# Substitutions in a nanobody directed at HypA

The target was the hydrogenase maturation factor HypA from Frankiaceae.

Target sequence: MHEMGVTTEIVERVSDRLASAAPPGAKVAAVRLEIGRLSGYTAESVRGCFELAAAGTPLEGARLDVTEPAGHGTCRTCGHAVDVADPLATCPSCGGTDLMVQDGQQLRVLGVELAPDAPAANRAGSG

Starting nanobody, numbered sequentially rather than by an antibody scheme: QVQLQESGGGLVQAGGSLRLSCAASGNTSSIDSMGWYRQAPGKEREFVAAIYDDGIRLYADSVKGRFTISRDNAKNTVYLQMNSLKPEDTAVYYCASNQGDYWGQGTQVTVSS

Folding the sequences together gives this model.
């Protein structure tokens, strides 16, 4: 399943970053994820995979805060800016189908929030 | 090998904003993350935020939604934009690289009520 593979990679990358920046035992309260509407993934499919992939990691039980932005494009027929929510979108101003799409295919971690009372950064003071 | 220099601390009223900077010099090619820690009197030093070379940012729960970490790779400088400051944010803020391999001297942030 493509969603499970990509979600597992996200969990591994965040876990590795926690190990390098946060003290041992730090846990994640939330992951902020951006899933462009043209990515081929949905928030629903990724949330299900995230719960499974996060089990047994510092991300276990973390909230997944997802945004699903439309792509930004420009209609080449009339020149108006167009939000592109799916591959079959048309220009709402003129009905044209010739859209220049600039983004909307991304899947990326925007940020990670640690859980309350995370252990103090004991390594940070020992220099 | 690596020297870190913080700046931008000071006194500000609650609800106000400050922007901290941390410039790295020396063998900066060895840096894969930079971040901020803080220590209030009588408390242990705590993690605030970090940014990695792949763009992933980490934030402590206490600062979520109020602080933003960013990096200017050309200048080897990391910034901490602190908005909606509270008296409990009062602390010495330390810049660190690679989870504490290198530390700055610290900059005082004081938030008055």
């Amino acid at each position: 399943m493509h969603e499970m593979g990509v979600t597992t990679e996200i969990v591994e990358r965040v876990s590795d970053r926690l190990a390098s920046a946060a003290p041992p035992g730090a846990k994640v309260a939330a992951v902020r994820l951006e899933i462009g509407r043209l990515s081929g993934y949905t928030a629903e499919s990724v949330r299900g995979c995230f719960e499974l992939a996060a089990a047994g990691t510092p991300l276990e039980g973390a909230r997944l805060d997802v945004t699903e932005p439309a792509g930004h494009g420009t209609c080449r027929t009339c020149g108006h800016a167009v939000d592109v929510a799916d591959p079959l979108a048309t220009c709402p101003s003129c009905g044209g189908t010739d859209l220049m799409v600039q983004d909307g295919q991304q899947l990326r971690v925007l940020g990670v929030e640690l859980a309350p009372d995370a252990p103090a950064a004991n390594r940070a003071g020992s220099g | 090998q690596v020297q870190l220099q913080e700046s931008g601390g000071g006194l500000v009223q609650a609800g106000g904003s400050l922007r901290l900077s941390c410039a790295a010099s020396g063998n900066t090619s060895s840096i894969d993350s930079m971040g901020w820690y803080r220590q209030a009197p009588g408390k242990e030093r705590e993690f605030v935020a970090a940014i990695y070379d792949d763009g992933i940012r980490l934030y402590a729960d206490s600062v979520k939604g109020r602080f933003t970490i960013s990096r200017d790779n050309a200048k080897n400088t990391v910034y901490l934009q602190m908005n909606s400051l509270k008296p409990e944010d009062t602390a010495v803020y330390y810049c660190a690289s690679n989870q504490g391999d290198y530390w700055g001297q610290g900059t005082q942030v004081t938030v008055s009520s």

Every structure and binding effect described here was computed, not measured.

## 1. Asp53 to Thr and Asp54 to Gly

In the binder's CDR2 loop, Asp53 grazed the target's Arg17 and Asp54 formed a salt bridge with it. With substitutions to Thr and Gly respectively, the binder's predicted hold on the target loosened. The mutant could not be placed reliably, and the starting sequence remained the working design. Losing negative charge beside an arginine was a plausible cause.

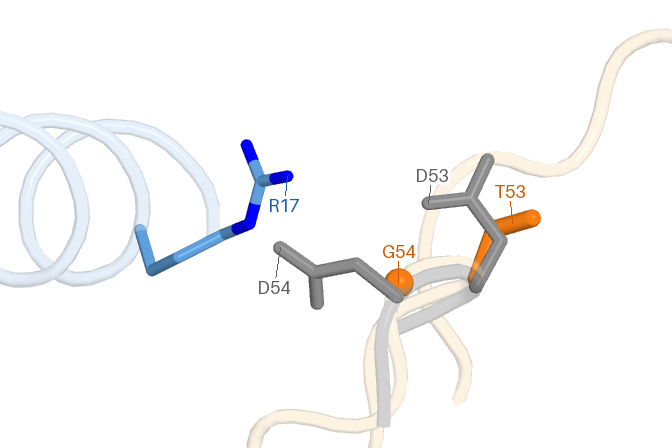
Asp53 to Thr and Asp54 to Gly near target Arg17, laid onto the earlier pose, with old side chains gray, new ones orange and target residues blue. Dashes in these pictures mark polar contacts in a single prediction; the description keeps to bonds found in a majority of the models.

## 2. Arg57 to Phe and Tyr59 to Glu

Both CDR2 residues made backbone hydrogen bonds to a target strand, Arg57 with Val112 and Tyr59 with Val112 and Leu114. The mutant carrying Phe57 and Glu59 was a predicted improvement and became the working design.

The backbone pairing persisted and extended from Phe57 to target Leu110, while the new ring lay against target Arg32, Leu110 and Gly111. Glu59 formed a salt bridge with Arg32 but rested against the like-charged target Glu113. Binder Tyr37 lost a hydrogen bond to the backbone of target Ala21. Better packing and charge matching near Arg32 could each have contributed.

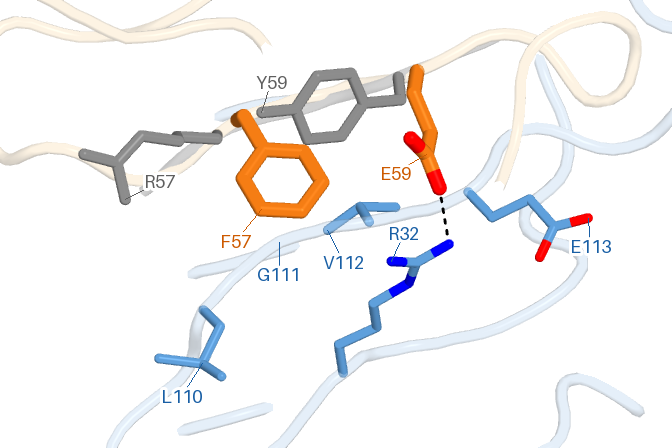
Arg57 to Phe and Tyr59 to Glu beside target Arg32 and Leu110 through Glu113.

## 3. Tyr52 to Gln and Leu58 to Gly

Tyr52, in CDR2, lay against Arg17 and Ala21 of a target helix, hydrogen bonding to Ser20 and the Arg17 backbone. Binder Leu58 contacted target Ala22 and Val112. According to the prediction, substituting Gln and Gly made the binder much worse at holding the target. No dependable pose emerged. Glycine probably left a gap and loosened the backbone, though the ring at 52 was lost simultaneously.

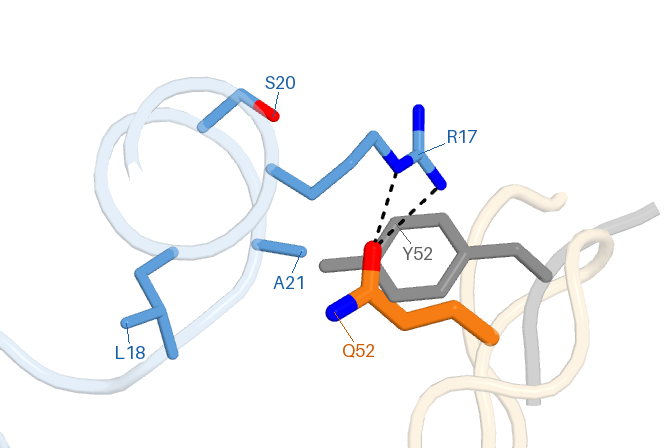
Tyr52 to Gln beside target Arg17, Leu18, Ser20 and Ala21.

## 4. Tyr52 to Asp and Ile56 to Glu

Binder Tyr52 covered the target helix, and Ile56, also in CDR2, touched target Val109. Against the working design, the Asp52 and Glu56 mutant lost heavily on predicted affinity. Its position on the target was uncertain. Although target Arg17 was nearby, the cost of burying carboxylates against nonpolar surface may have outweighed any attraction.

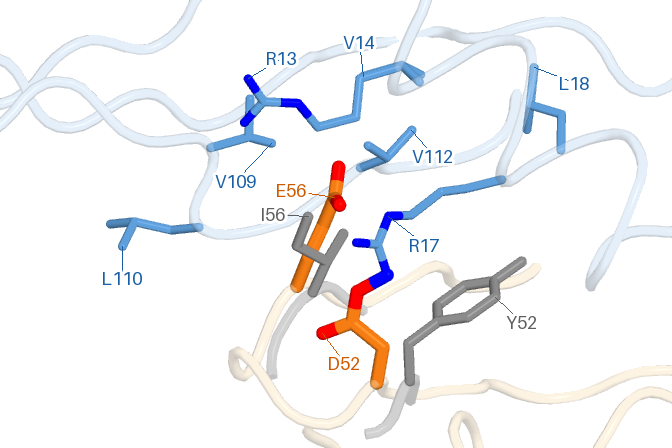
Tyr52 to Asp and Ile56 to Glu with target residues including Arg17, Leu18 and Val109.

## 5. Ile56 to Arg and Gln99 to Arg

Binder Ile56 rested on target Val109, while Gln99, in CDR3, brushed target Ser20 and Arg123. With arginine substituted at both positions, the binder was expected to bind far less strongly. The calculation settled on no clear arrangement. Added positive charge may have been poorly suited to a surface already bearing Arg17 and Arg123.

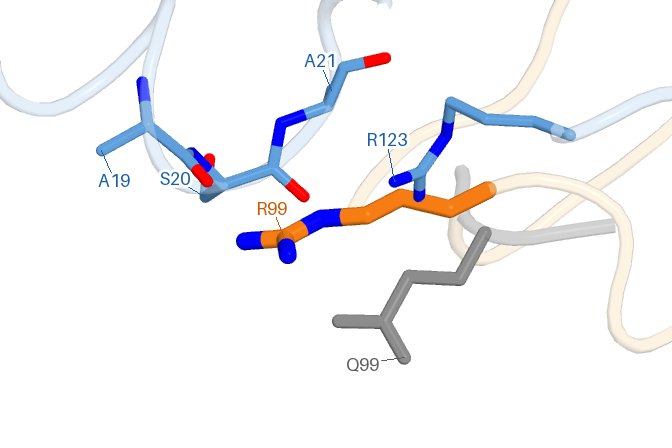
Gln99 to Arg, laid onto the earlier pose, near target Ser20, Ala21 and Arg123.

## 6. Asp54 to Ala and Asn98 to Gln

Binder Asp54 paired with target Arg17, whereas Asn98, in CDR3, had no lasting target contact. Substituting Ala and Gln left a much weaker binder in the prediction, without a trustworthy pose. As in the first mutant, the salt-bridging carboxylate had been removed. This suggested that it mattered, although it was never removed alone.

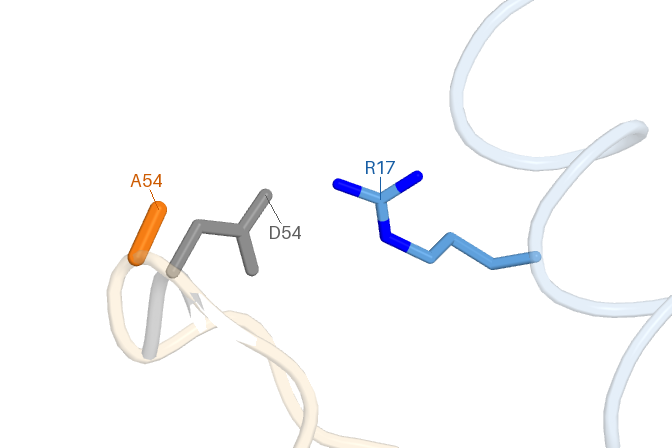
Asp54 to Ala, laid onto the earlier pose, beside target Arg17.

## 7. Ser33 to Leu and Ile56 to Lys

Ser33, in CDR1, lightly touched target Ala21, and binder Ile56 met target Val109. With Leu33 and Lys56, the modelled hold loosened sharply, and the binding geometry was unresolved. Another charged residue at 56 pointed to a nonpolar preference there, but the larger leucine could also have crowded the helix.

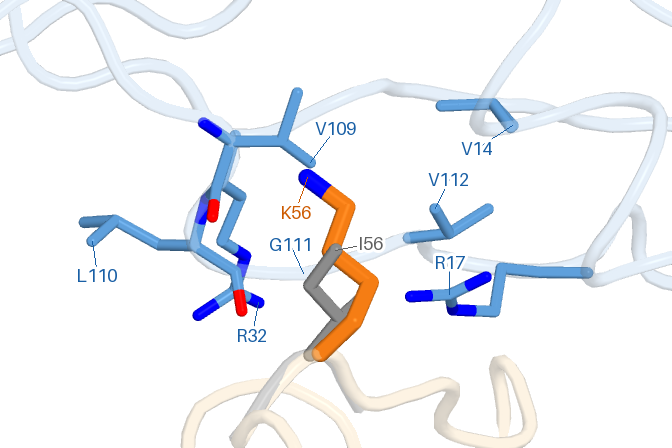
Ile56 to Lys, laid onto the earlier pose, with target residues including Arg17, Arg32 and Val109.

## 8. Tyr52 to Phe

Binder Tyr52 combined packing against target Arg17 and Ala21 with hydrogen bonds to Ser20 and the Arg17 backbone. The Phe52 mutant was a large predicted improvement and became the working design.

Phenylalanine kept the packing and gave up the hydrogen bonds. Because this substitution stood alone, the gain could be assigned to removal of the hydroxyl. The contacts did not explain why, but an interfacial hydrogen bond must repay the cost of shedding water, and tyrosine's may not have done so.

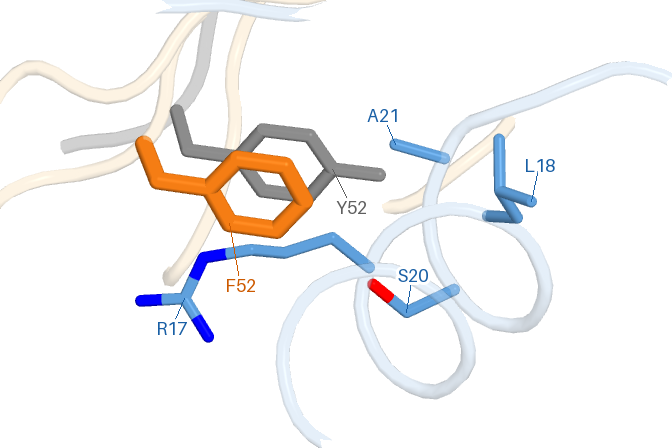
Tyr52 to Phe against target Arg17, Leu18, Ser20 and Ala21.

## 9. Phe57 to Arg and Gln99 to Phe

Binder Phe57 covered target Arg32, Leu110 and Gly111, with its backbone bonded to Val112. Binder Gln99 now lay against target Ser20 and Ala21 and hydrogen bonded to the Ala22 backbone. According to the prediction, Arg57 with Phe99 made the binder far worse at holding the target. No reliable complex resulted. Since the starting design had adopted a pose with Arg57, suspicion also fell on Phe99, whose side chain could not reproduce glutamine's hydrogen bonding.

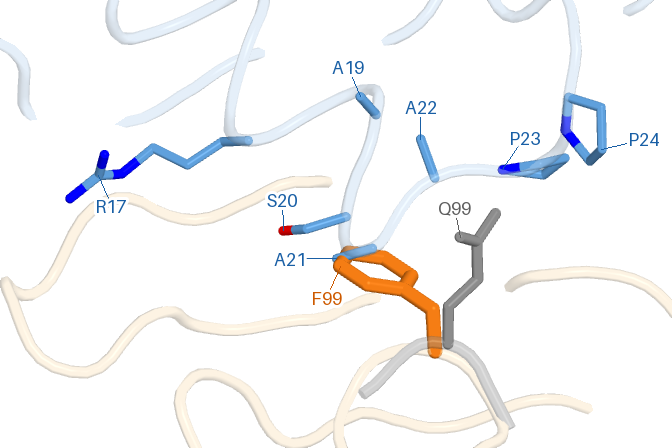
Gln99 to Phe, laid onto the earlier pose, near target Ala19 through Pro24.

## 10. Gly55 to Arg and Leu58 to Thr

In CDR2, Gly55 skimmed target Leu110, and Leu58 nestled among target Arg17, Ala21, Ala22 and Val112. Against the working design, the Arg55 and Thr58 mutant lost badly on computed affinity.

The binder adopted a different pose. Arg55 contacted target Leu110 and paired with the Val112 backbone, but approached the like-charged Arg17. Thr58 lay against target Leu114 and hydrogen bonded to the backbones of Leu114 and Ala115. The loop had apparently slipped along the strand, and its new bonds did not seem to compensate for leucine's packing.

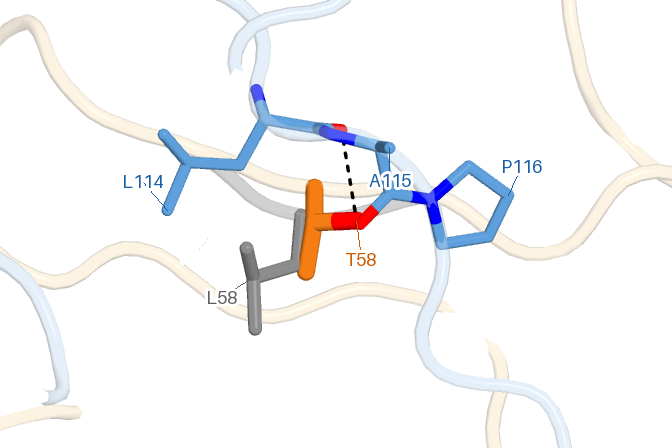
Leu58 to Thr near target Leu114, Ala115 and Pro116, with the old binder laid onto the new pose.

## 11. Phe52 to Gln and Leu58 to Val

Binder Phe52 rested on target Arg17 and Ala21, and Leu58 touched those residues along with Ala22 and Val112. With Gln52 and Val58 substituted, the binder was expected to bind about as strongly as before. The working design was retained.

Gln52 preserved the packing and hydrogen bonded to the Arg17 backbone, while Val58 contacted target Leu114 instead. Binder Ser33 gained contact with target Ala21 and a bond to the Ser20 backbone, and framework Glu44 formed a salt bridge with target Arg123. These gains may have offset losses. A ring at 52 was therefore not essential, which cast more suspicion on Gly58 in the third mutant.

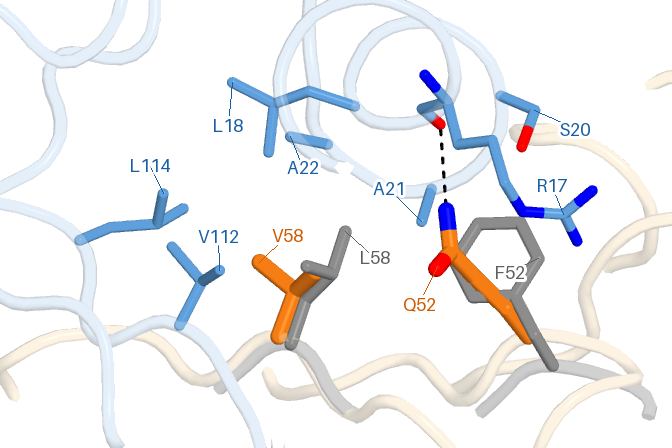
Phe52 to Gln and Leu58 to Val with target residues including Arg17, Ala21, Val112 and Leu114.

## 12. Phe57 to Thr and Gln99 to Phe

Binder Phe57 lay over the target strand and Arg32, and Gln99 met target Ser20 through Ala22. Substituting Thr57 and Phe99 left a far weaker predicted binder with no well-defined placement. As in the ninth mutant, losing the ring at 57 could not be separated from introducing one at 99.

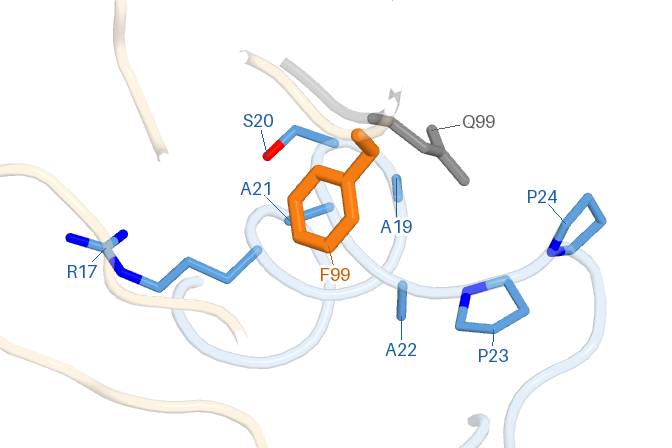
Gln99 to Phe, laid onto the earlier pose, beside target residues including Ser20, Ala21 and Ala22.

## 13. Ile56 to Leu and Glu59 to Val

Binder Ile56 touched target Arg17 and Val109. Binder Glu59, paired with the strand backbone, bridged to target Arg32 but lay against Glu113. With Leu56 and Val59, the predicted hold tightened, and this mutant became the working design.

Leu56 contacted only Val109. Val59 kept the backbone bonds to target Val112 and Leu114 and the packing against Glu113, showing that the salt bridge was dispensable. Neither position 59 nor binder Asp61 now set a negative charge close to Glu113. Reduced repulsion and valine's preference for strands may have helped, although Leu56 could have shared the credit.

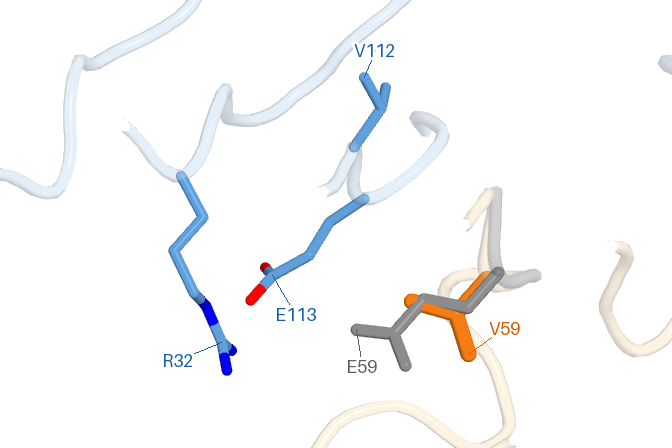
Glu59 to Val beside target Arg32, Val112 and Glu113.

## 14. Leu58 to Trp

Binder Leu58 sat between helix and strand, touching target Leu18, Ala21, Ala22 and Val112. The Trp58 mutant was a large predicted regression from the working design and gave no credible pose. This single substitution suggested that a space accepting leucine was too small for an indole ring.

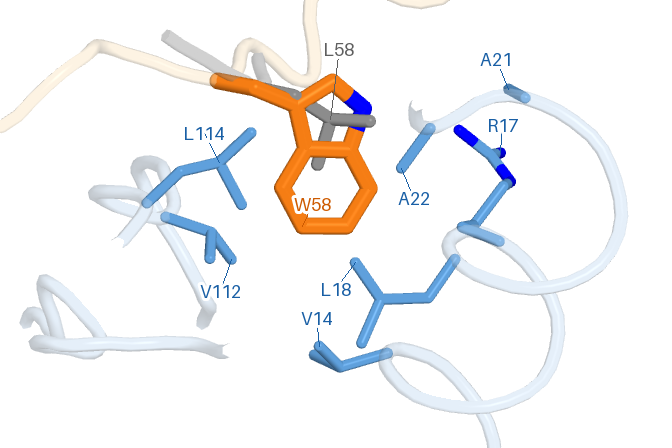
Leu58 to Trp among target residues including Leu18, Ala21, Ala22 and Val112.

## 15. Phe57 to Tyr and Leu58 to Pro

Binder Phe57 bonded to the backbones of target Leu110 and Val112, while Leu58 filled the adjoining hollow. According to the prediction, Tyr57 with Pro58 made the binder much worse at holding the target. The complex was poorly determined. Proline probably distorted the extended backbone needed for strand pairing, so tyrosine could not be judged separately.

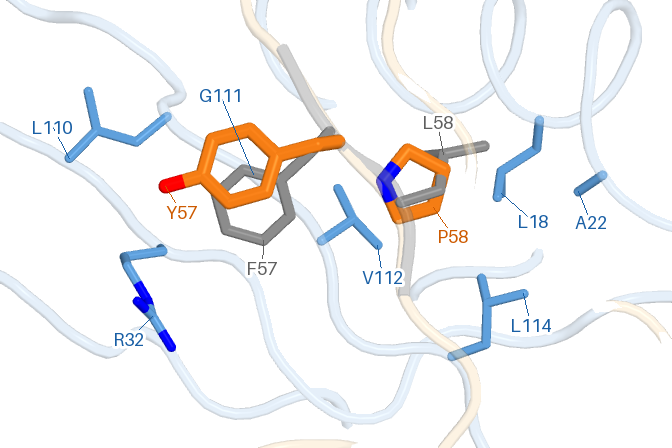
Phe57 to Tyr and Leu58 to Pro, laid onto the earlier pose, near target residues including Leu18, Arg32, Leu110 and Val112.

## 16. Phe52 to Tyr and Phe57 to Ser

Binder Phe52 covered target Arg17 and Ala21, and Phe57 covered Arg32, Leu110 and Gly111. Against the working design, the Tyr52 and Ser57 mutant lost by a wide margin on predicted affinity.

Tyr52 restored its earlier hydrogen bonds, while Ser57 kept only the backbone bond to target Val112. Binder Leu58 lost contact with target Ala21 and Ala22, as did Val59 with Glu113. Tyrosine had already fared worse than phenylalanine at 52, and the missing ring at 57 probably compounded the loss.

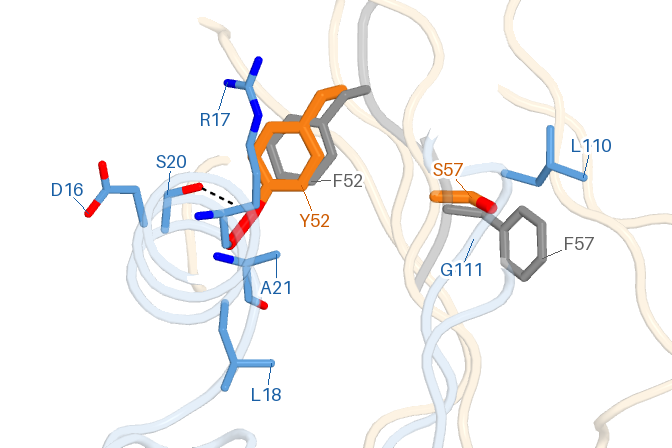
Phe52 to Tyr and Phe57 to Ser with target residues including Arg17, Ser20, Ala21, Leu110 and Gly111.

## What the predictions favored

The best design was the thirteenth mutant, carrying Phe52, Leu56, Phe57 and Val59. Its predicted binding was far better than that of the start, and its interface was modelled with confidence.

Final sequence: QVQLQESGGGLVQAGGSLRLSCAASGNTSSIDSMGWYRQAPGKEREFVAAIFDDGLFLVADSVKGRFTISRDNAKNTVYLQMNSLKPEDTAVYYCASNQGDYWGQGTQVTVSS

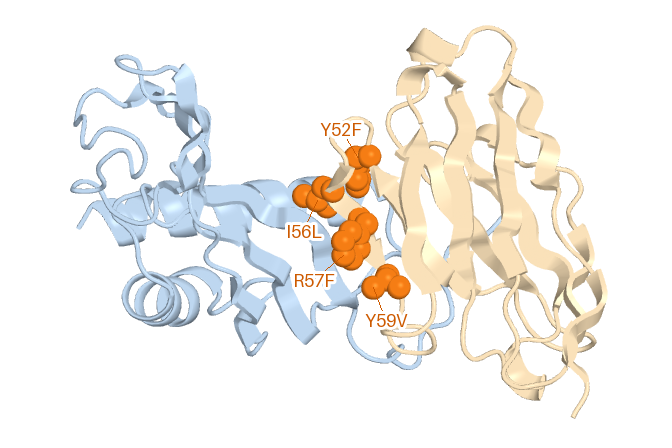
The final complex, with the target pale blue, the binder pale orange and side chains differing from the start shown as orange spheres.

The predictions favored a CDR2 that paired with the target strand from Leu110 to Leu114, through the backbone of binder residues 57 and 59, while covering the neighboring helix. The best-supported side-chain preferences were Phe over Tyr at 52 and a modest aliphatic residue at 58, where Leu fitted and Val was tolerated alongside Gln52. Paired substitutions also supported Asp54 opposite target Arg17, an aliphatic residue at 56 against Val109, Phe57 over Gly111, an uncharged residue at 59 beside Glu113, and Gln99 near Ala22. Around this core, binder framework residues Glu44, Phe47, Asp61 and Lys64, none of them varied, met target Arg123, Leu114, Pro116 and Glu113 respectively.

The clearest choices to avoid were Tyr52 and Trp58. On evidence from paired substitutions only, the predictions also disfavored losing the acid at 54 or the ring at 57, and introducing Arg at 55, a charge at 56, Gly, Pro or Thr at 58, or Arg or Phe at 99.